The target is an ASCH domain-containing protein from Bradyrhizobium, or possibly one domain of it. Its site combines an exposed strand, the neighboring loops and several positively charged arginines.

Target sequence: MSDGQVTDAVDAIISIHPGYATAILDGTKTIELRRRIPSLGKGARLWIYATRPTAAVVGVATIADVSRAHPRTIWQKHRAAAGVDYDSFTEYFAGTTQGIAILLAAARRVRPVSLEQLRKVRASFHPPQVLVRLTSAEAEALENLAKP

Starting minibinder, 92 residues: MDYKKIFEEIPDDIEEQADAILEERNVFISGDLIFDEEDAKEAVEFFKEFNKEEQKIIWLFYIRQFIKRNLKGKKKKAFEALLDMMEEVIEE

Predicted starting complex, target first:
């Protein structure tokens, strides 16, 4: 009963550099790496905002898993899917004892939703390096804008 | 008053304080600063939505993350010490 509750799965928007966003949507990058995130539910949708120059939501994926571990463990387990080289990985996690790997599934492209349109959904949307959890109303509005 | 002792005793919870403030808005920051001029303008407008005490905490968090990410060795330690000393000044 509780496992099927849609209200427990909160959608979010995540900001990602355009090249990495393309890799996610092409299926060659299935792991997104972060040092910090809020609580995110397995099965929640993660809307991909490609940063400048794209400056738009360009896709959506499903969170298949969130793994928290020491960066070395994350590298050992996920390096093939992370889309970053070892030097960039170690620099990103320097001085950190816990890293986060977000496993993405079912990545698909959507009709691009520009920053201007996103601000009609959420007036205080500020895209650089931000993960934003959406209310149910915001997620519905975003989905409607992203429909072909 | 021994400023060095005071700053050494300031807890490393600025990230937690910043997270608590930001979580009320359902917003989380990776701690990276993305810089083009447009991003900087958006960040400033975002910070203006917080009261002055909250702004201080968020800025200290950003500065600590910048130091942590971009500096190494003795330079990193020196800037962390400087920031710890400045936190008392900013809070006054």
């Amino acid at each position: 009963m509780s496992d099927g509750q849609v209200t427990d799965a909160v959608d979010a928007i995540i900001s990602i550099h355009p090249g990495y966003a393309t890799a996610i949507l092409d299926g060659t990058k299935t792991i997104e790496l972060r040092r910090r995130i809020p609580s995110l539910g397995k099965g929640a949708r993660l809307w991909i905002y490609a940063t400048r120059p794209t400056a738009a939501v360009v896709g959506v994926a499903t969170i298949a898993d969130v793994s928290r571990a020491h960066p070395r463990t994350i590298w050992q387990k996920h390096r093939a899917a992370a889309g970053v080289d070892y030097d960039s990985f170690t620099e990103y996690f320097a001085g950190t004892t816990q890293g986060i790997a977000i496993l993405l599934a079912a990545a698909r492209r959507v009709r691009p939703v520009s920053l201007e349109q996103l601000r009609k959904v959420r007036a205080s949307f500020h895209p650089p390096q931000v993960l934003v959890r959406l209310t149910s109303a915001e997620a519905e509005a975003l989905e409607n804008l992203a429909k072909p | 008053m021994d400023y060095k002792k005071i700053f050494e005793e300031i807890p490393d919870d600025i990230e937690e304080q910043a997270d608590a403030i930001l979580e009320e808005r359902n917003v989380f920051i990776s701690g990276d600063l993305i810089f083009d001029e447009e991003d900087a303008k958006e960040a400033v407008e975002f910070f203006k939505e917080f009261n002055k005490e909250e702004q201080k905490i968020i800025w200290l968090f950003y500065i600590r993350q910048f130091i942590k990410r971009n500096l190494k060795g003795k330079k990193k330690k020196a800037f962390e010490a400087l920031l710890d000393m400045m936190e008392e000044v900013i809070e006054e």

Every structure and binding outcome here comes from computation, and nothing has been measured. Each design mutates the template, meaning the best binder so far, and is compared with it.

Is L33N bad news for binding?

Prediction: No, it's neutral news. The binder's loop residue Leu33 has no steady contact, while Asn33 rests on target Pro128 and hydrogen bonds to its backbone. The added contact brings no clear benefit, so the template stays.

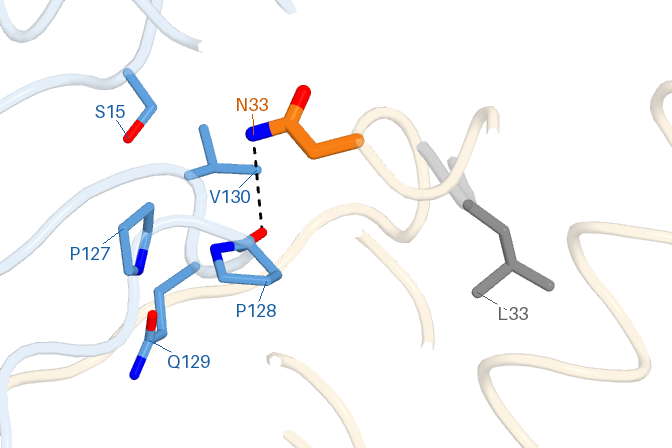
L33N near target Pro128 and Gln129, with the old side chain gray, the new one orange and target residues blue. These views use one predicted model apiece and draw its polar contacts as dashes; some don't hold up in repeat predictions, and the text doesn't count them.

Is D19P affinity-enhancing, affinity-reducing or neutral?

Prediction: Affinity-reducing. Asp19, in the binder's second helix, forms a salt bridge with target Arg36. Proline removes the charge and may distort the helix. The design has no reliable bound structure and is dropped.

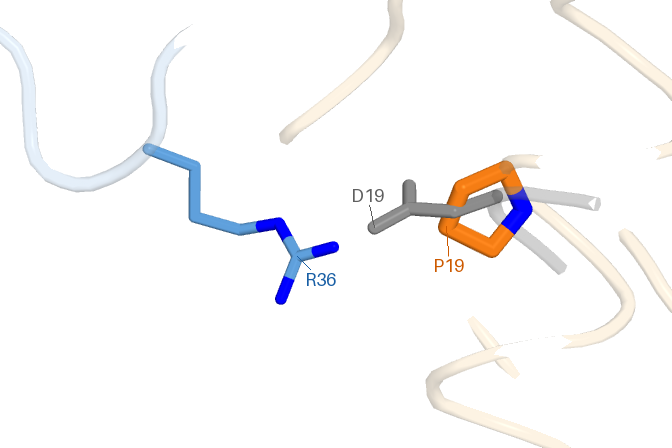
D19P beside target Arg36.

Does N26D/S30Y/E49H strengthen the binder's hold?

Prediction: No, binding gets much weaker. In the template, binder Asn26 and Ser30 pair backbones with target Arg133 and Gln129, respectively, and Glu49 hydrogen bonds to target His126. No dependable pose emerges, and the blame can't be pinned on any one mutation.

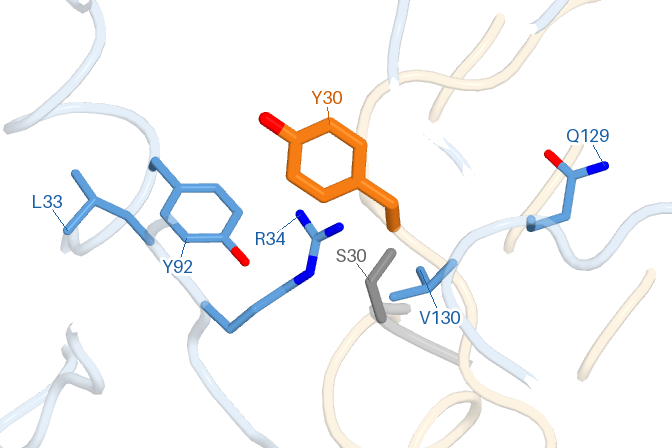
S30Y near target Arg34, Tyr92 and Gln129.

With I29A, is binding increased, decreased or unchanged?

Prediction: Increased. This binder strand position keeps its backbone hydrogen bond to target Arg36. Elsewhere, binder Val27, Asp32 and Ala43 gain packing against target Val132, Tyr92 and Gln129, respectively. The smaller side chain may let the surfaces settle together. I29A enters the template.

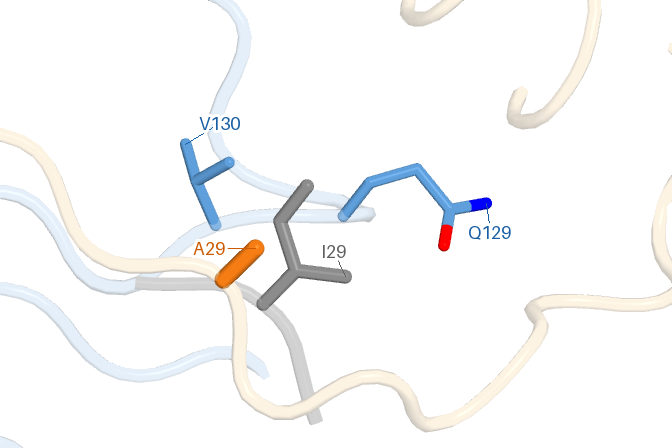
I29A beside target Gln129 and Val130.

Does F28T damage the interface?

Prediction: Yes, binding likely suffers badly. Phe28, on the binder's strand, lies against target Arg36, Ile37 and Pro38 while its backbone pairs with target Leu131. Small, polar threonine probably can't cover that patch, and no convincing complex appears.

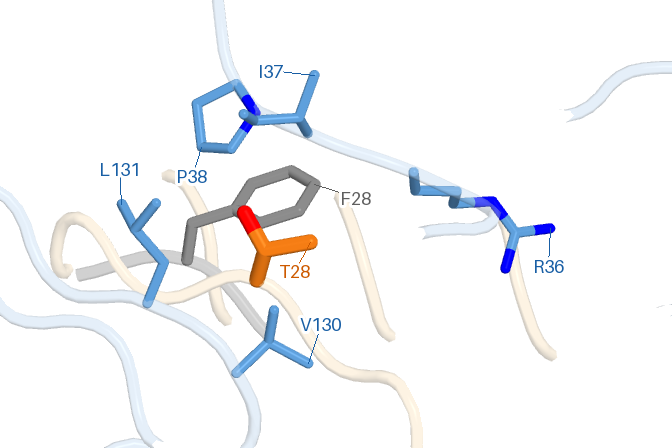
F28T among target Arg36, Ile37, Pro38 and Leu131.

Is binding preserved with F28L?

Prediction: No, it's greatly reduced. Leucine keeps the binder's position 28 hydrophobic, yet the pose is again uncertain. The patch around target Pro38 seems to need the size or flat face of phenylalanine. Phe28 stays.

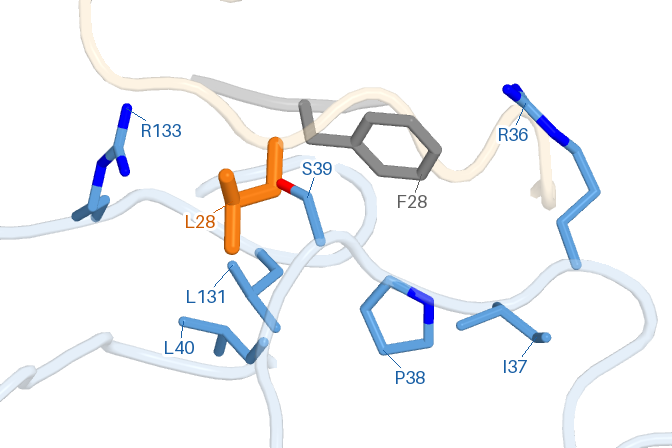
F28L near target Arg36, Ile37, Pro38 and Leu131.

Is D19K bad news for binding?

Prediction: Yes, binding suffers heavily. Lysine puts a positive charge where binder Asp19 pairs with target Arg36, and no trustworthy pose results. Both this and proline remove the acid, which suggests that the salt bridge matters. Repulsion may add to the loss here.

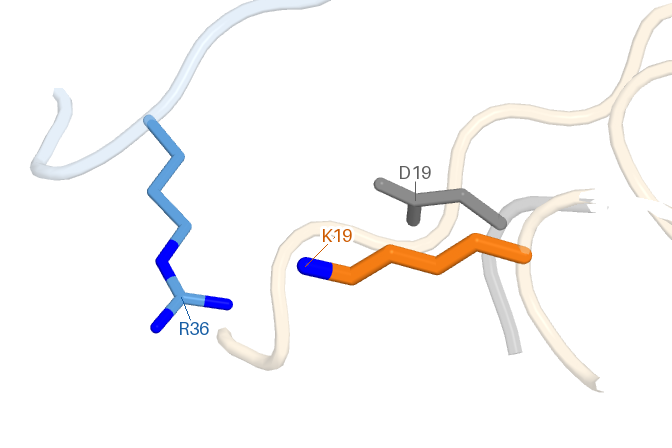
D19K next to target Arg36.

Does D32S/I34M/E38I enhance affinity, reduce it or leave it alone?

Prediction: It reduces affinity sharply. In the template, binder Asp32 forms a salt bridge with target Arg35 and hydrogen bonds to target Tyr92. Binder Ile34 sits against target Pro128 and Gln129, and binder Glu38 against target Arg52. The design can't be placed with confidence. Losing acids beside arginines is a plausible cause, though no mutation is isolated.

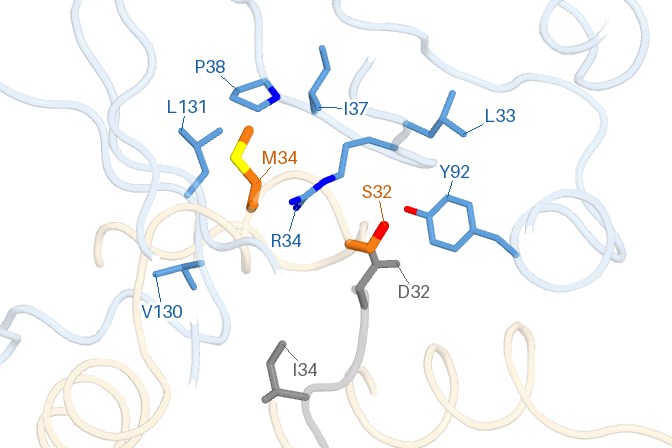
D32S and I34M, laid onto the earlier design's pose, near target Arg34, Tyr92 and Val130.

Does V27T/L33N/I67E tighten the binder's grip?

Prediction: Yes, it strengthens binding greatly. On the binder's strand, Val27 packs against target Val130 and Val132. Thr27 has a similar shape and keeps the Val132 contact, but adds a hydrogen bond to the target's Leu131 backbone. Binder Asn33 bonds to the backbone of target Gln129, which leucine only grazes. Position 67 has no steady contact either way.

Binder Phe28 also gains backbone pairing with target Val130, although some contacts go, including the salt bridge from binder Glu42 to target Arg119. Better hydrogen bonding along the strand may explain the gain. L33N alone is neutral on the earlier template, and the credit here stays with the group. All three mutations carry forward.

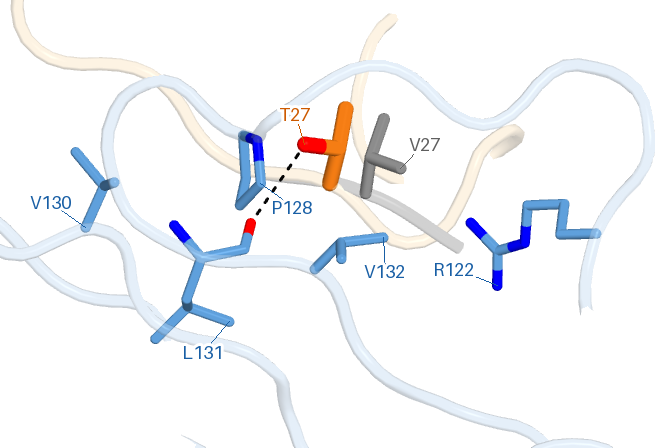
V27T alongside target Val130, Leu131 and Val132.

Does A81E increase binding, decrease it or leave it unchanged?

Prediction: Binding decreases. Neither alanine nor glutamate makes steady target contact from this spot in the binder's fifth helix. Binder Glu42 loses its packing on target Pro127, but the contacts offer no clear explanation. Ala81 stays.

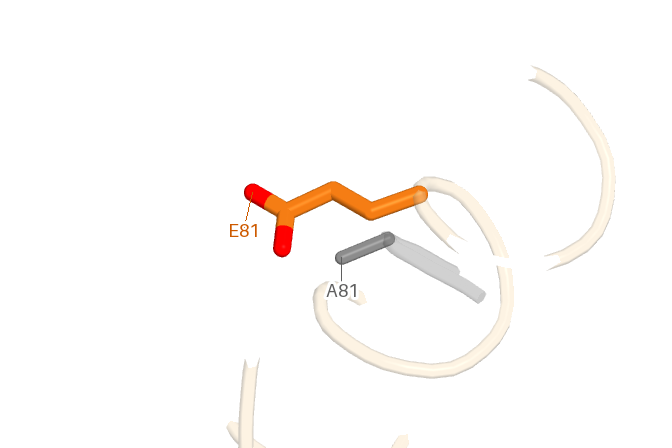
A81E, with no target residue close enough to draw.

Does N26F harm the interface?

Prediction: Yes, binding likely suffers. Like Asn26, Phe26 in this binder loop packs against target Arg133 and pairs with its backbone. It also reaches target Arg122 and Thr135, but these polar neighbors may be poor company for the ring. The template keeps asparagine.

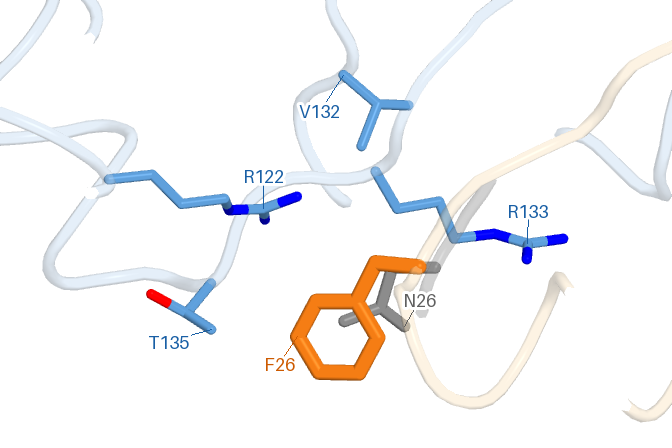
N26F near target Arg122, Arg133 and Thr135.

Does binding survive F28W intact?

Prediction: No, it falls steeply. Binder Trp28 keeps the backbone bonds to target Val130 and Leu131 and still touches Pro38. However, it trades packing on target Arg36, Ile37 and Val130 for Leu131 and Arg133. Taken with threonine and leucine, this points to a patch that fits phenylalanine closely, so Phe28 remains.

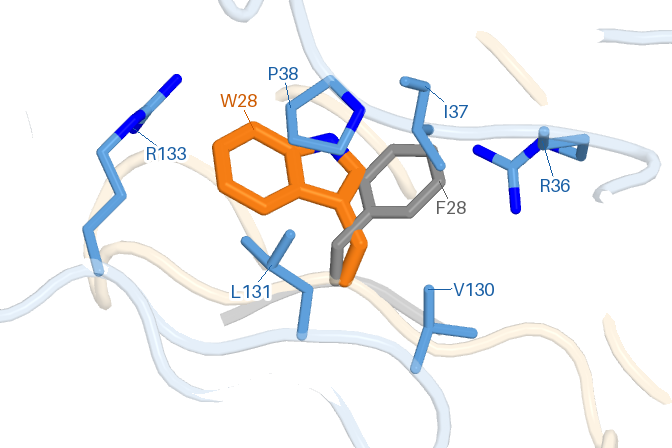
F28W among target Arg36, Pro38, Leu131 and Arg133.

Is N26G bad news for binding?

Prediction: Yes, binding suffers severely. Binder Gly26 retains the backbone bond to target Arg133 but no longer packs against it, and binder Glu49 loses its packing on target His126. Glycine may also loosen the loop. Since phenylalanine does worse too, a modest polar side chain seems to suit this spot, and Asn26 stays.

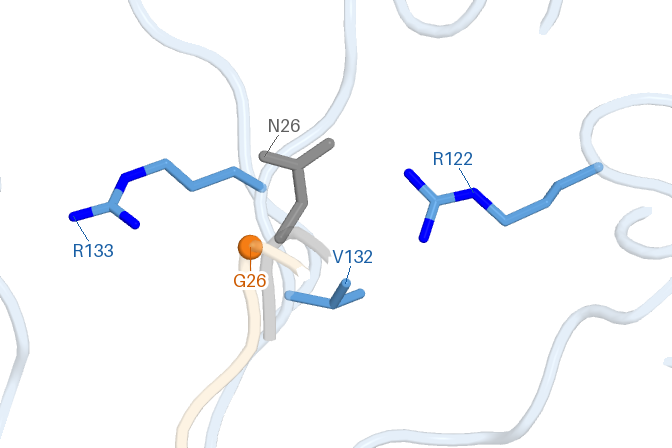
N26G near target Arg122, Val132 and Arg133.

Would you class S30D as affinity-enhancing, affinity-reducing or neutral?

Prediction: Affinity-enhancing. Ser30, just past the binder's strand, makes a backbone hydrogen bond to target Gln129. Asp30 instead lies against target Arg36, and binder Glu42 gains a salt bridge with target Arg52. Better charge matching may outweigh what is lost, including binder Thr27's packing on target Val132 and binder Ala29's bond to target Arg36. S30D joins the template.

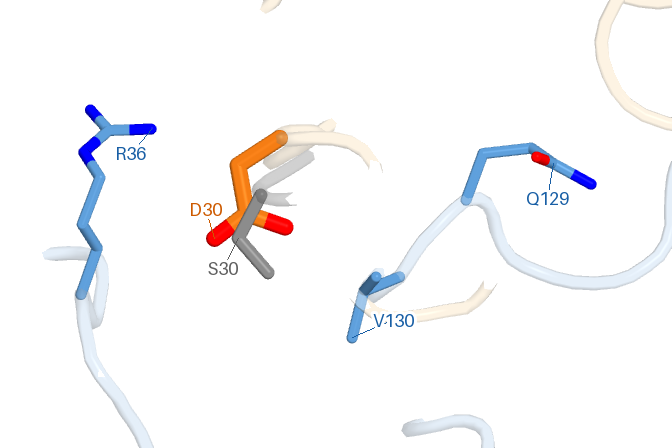
S30D near target Arg36, Gln129 and Val130.

Does F35K/F61L/Q65E strengthen the binder's hold?

Prediction: Yes, it strengthens binding. Lys35, in a binder loop, packs against target His17 just as phenylalanine does. In the binder's fourth helix, Leu61 only brushes target Arg36, where Phe61 presses against it. Binder Glu65, like Gln65, scarcely reaches that arginine, though its charge could help. Binder Glu23 gains packing on target Arg133. These shifts don't single out a cause, and all three mutations are kept.

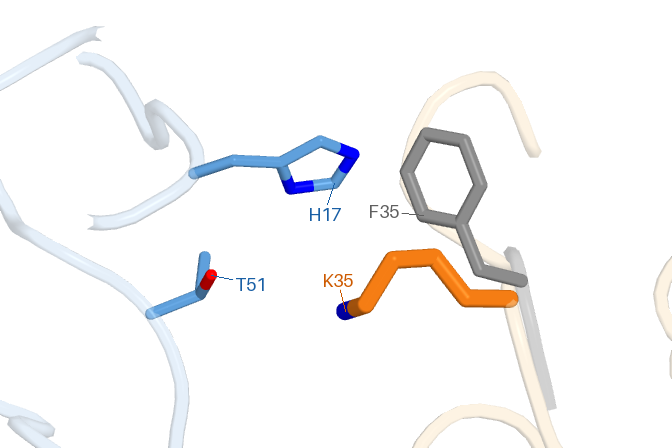
F35K beside target His17 and Thr51.

With E38Y, does binding go up, go down or stay level?

Prediction: It stays about level. In the binder's third helix, tyrosine packs against target Arg52 as glutamate does. The charge at this position seems dispensable, perhaps because other binder acids lie near that arginine. The template keeps Glu38.

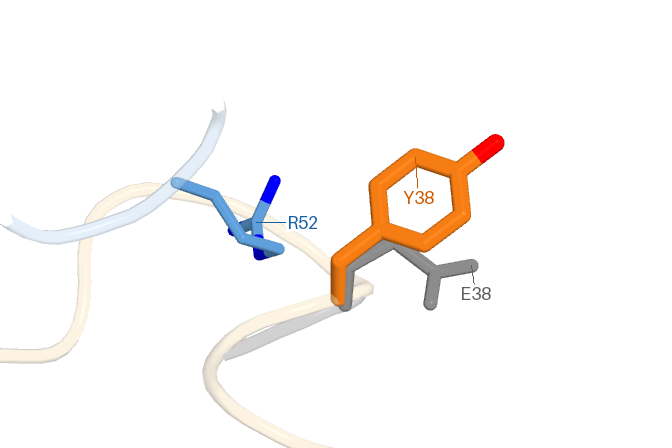
E38Y against target Arg52.

The best design overall carries V27T/I29A/S30D/L33N/F35K/F61L/Q65E/I67E. It has a confidently modelled interface and is predicted to bind far better than the starting binder.

Final sequence: MDYKKIFEEIPDDIEEQADAILEERNTFADGDNIKDEEDAKEAVEFFKEFNKEEQKIIWLLYIREFEKRNLKGKKKKAFEALLDMMEEVIEE

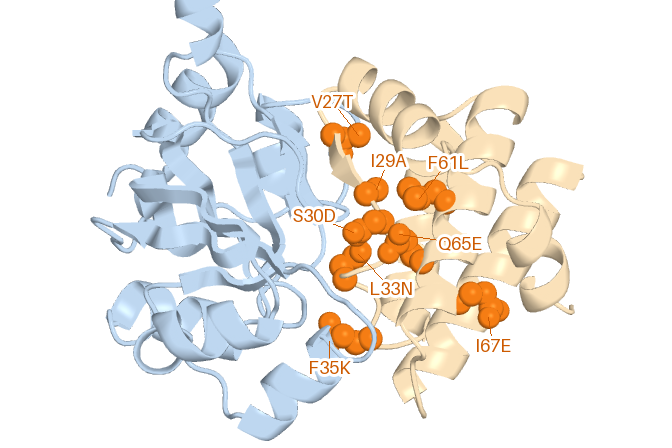
The final complex, with the target pale blue, the binder pale orange and side chains that differ from the start as orange spheres.

So what does this target want? The predictions favor a short binder strand that pairs with the target's backbone from Gln129 to Arg133. Its anchor is binder Phe28, covering target Arg36, Ile37 and Pro38. Around it, they favor Asn26 and a small Ala29. Hydrogen-bonding Thr27 and Asn33 also fit, though their support comes from a combined change.

The predictions also favor acids facing the target's arginines. In the final model, binder Glu15, Asp19 and Asp30 form salt bridges with target Arg36. Binder Glu23 pairs with target Arg133, and binder Asp32 with target Arg34. Binder Asp36, Asp39 and Glu42 engage target Arg52, while binder Phe46 and Glu49 rest against target His126.

On the binder, the predictions argue against threonine, leucine or tryptophan at 28, proline or lysine at 19, and glycine or phenylalanine at 26. They also disfavor glutamate at 81, away from the interface, so the preference for acids doesn't extend to the whole surface.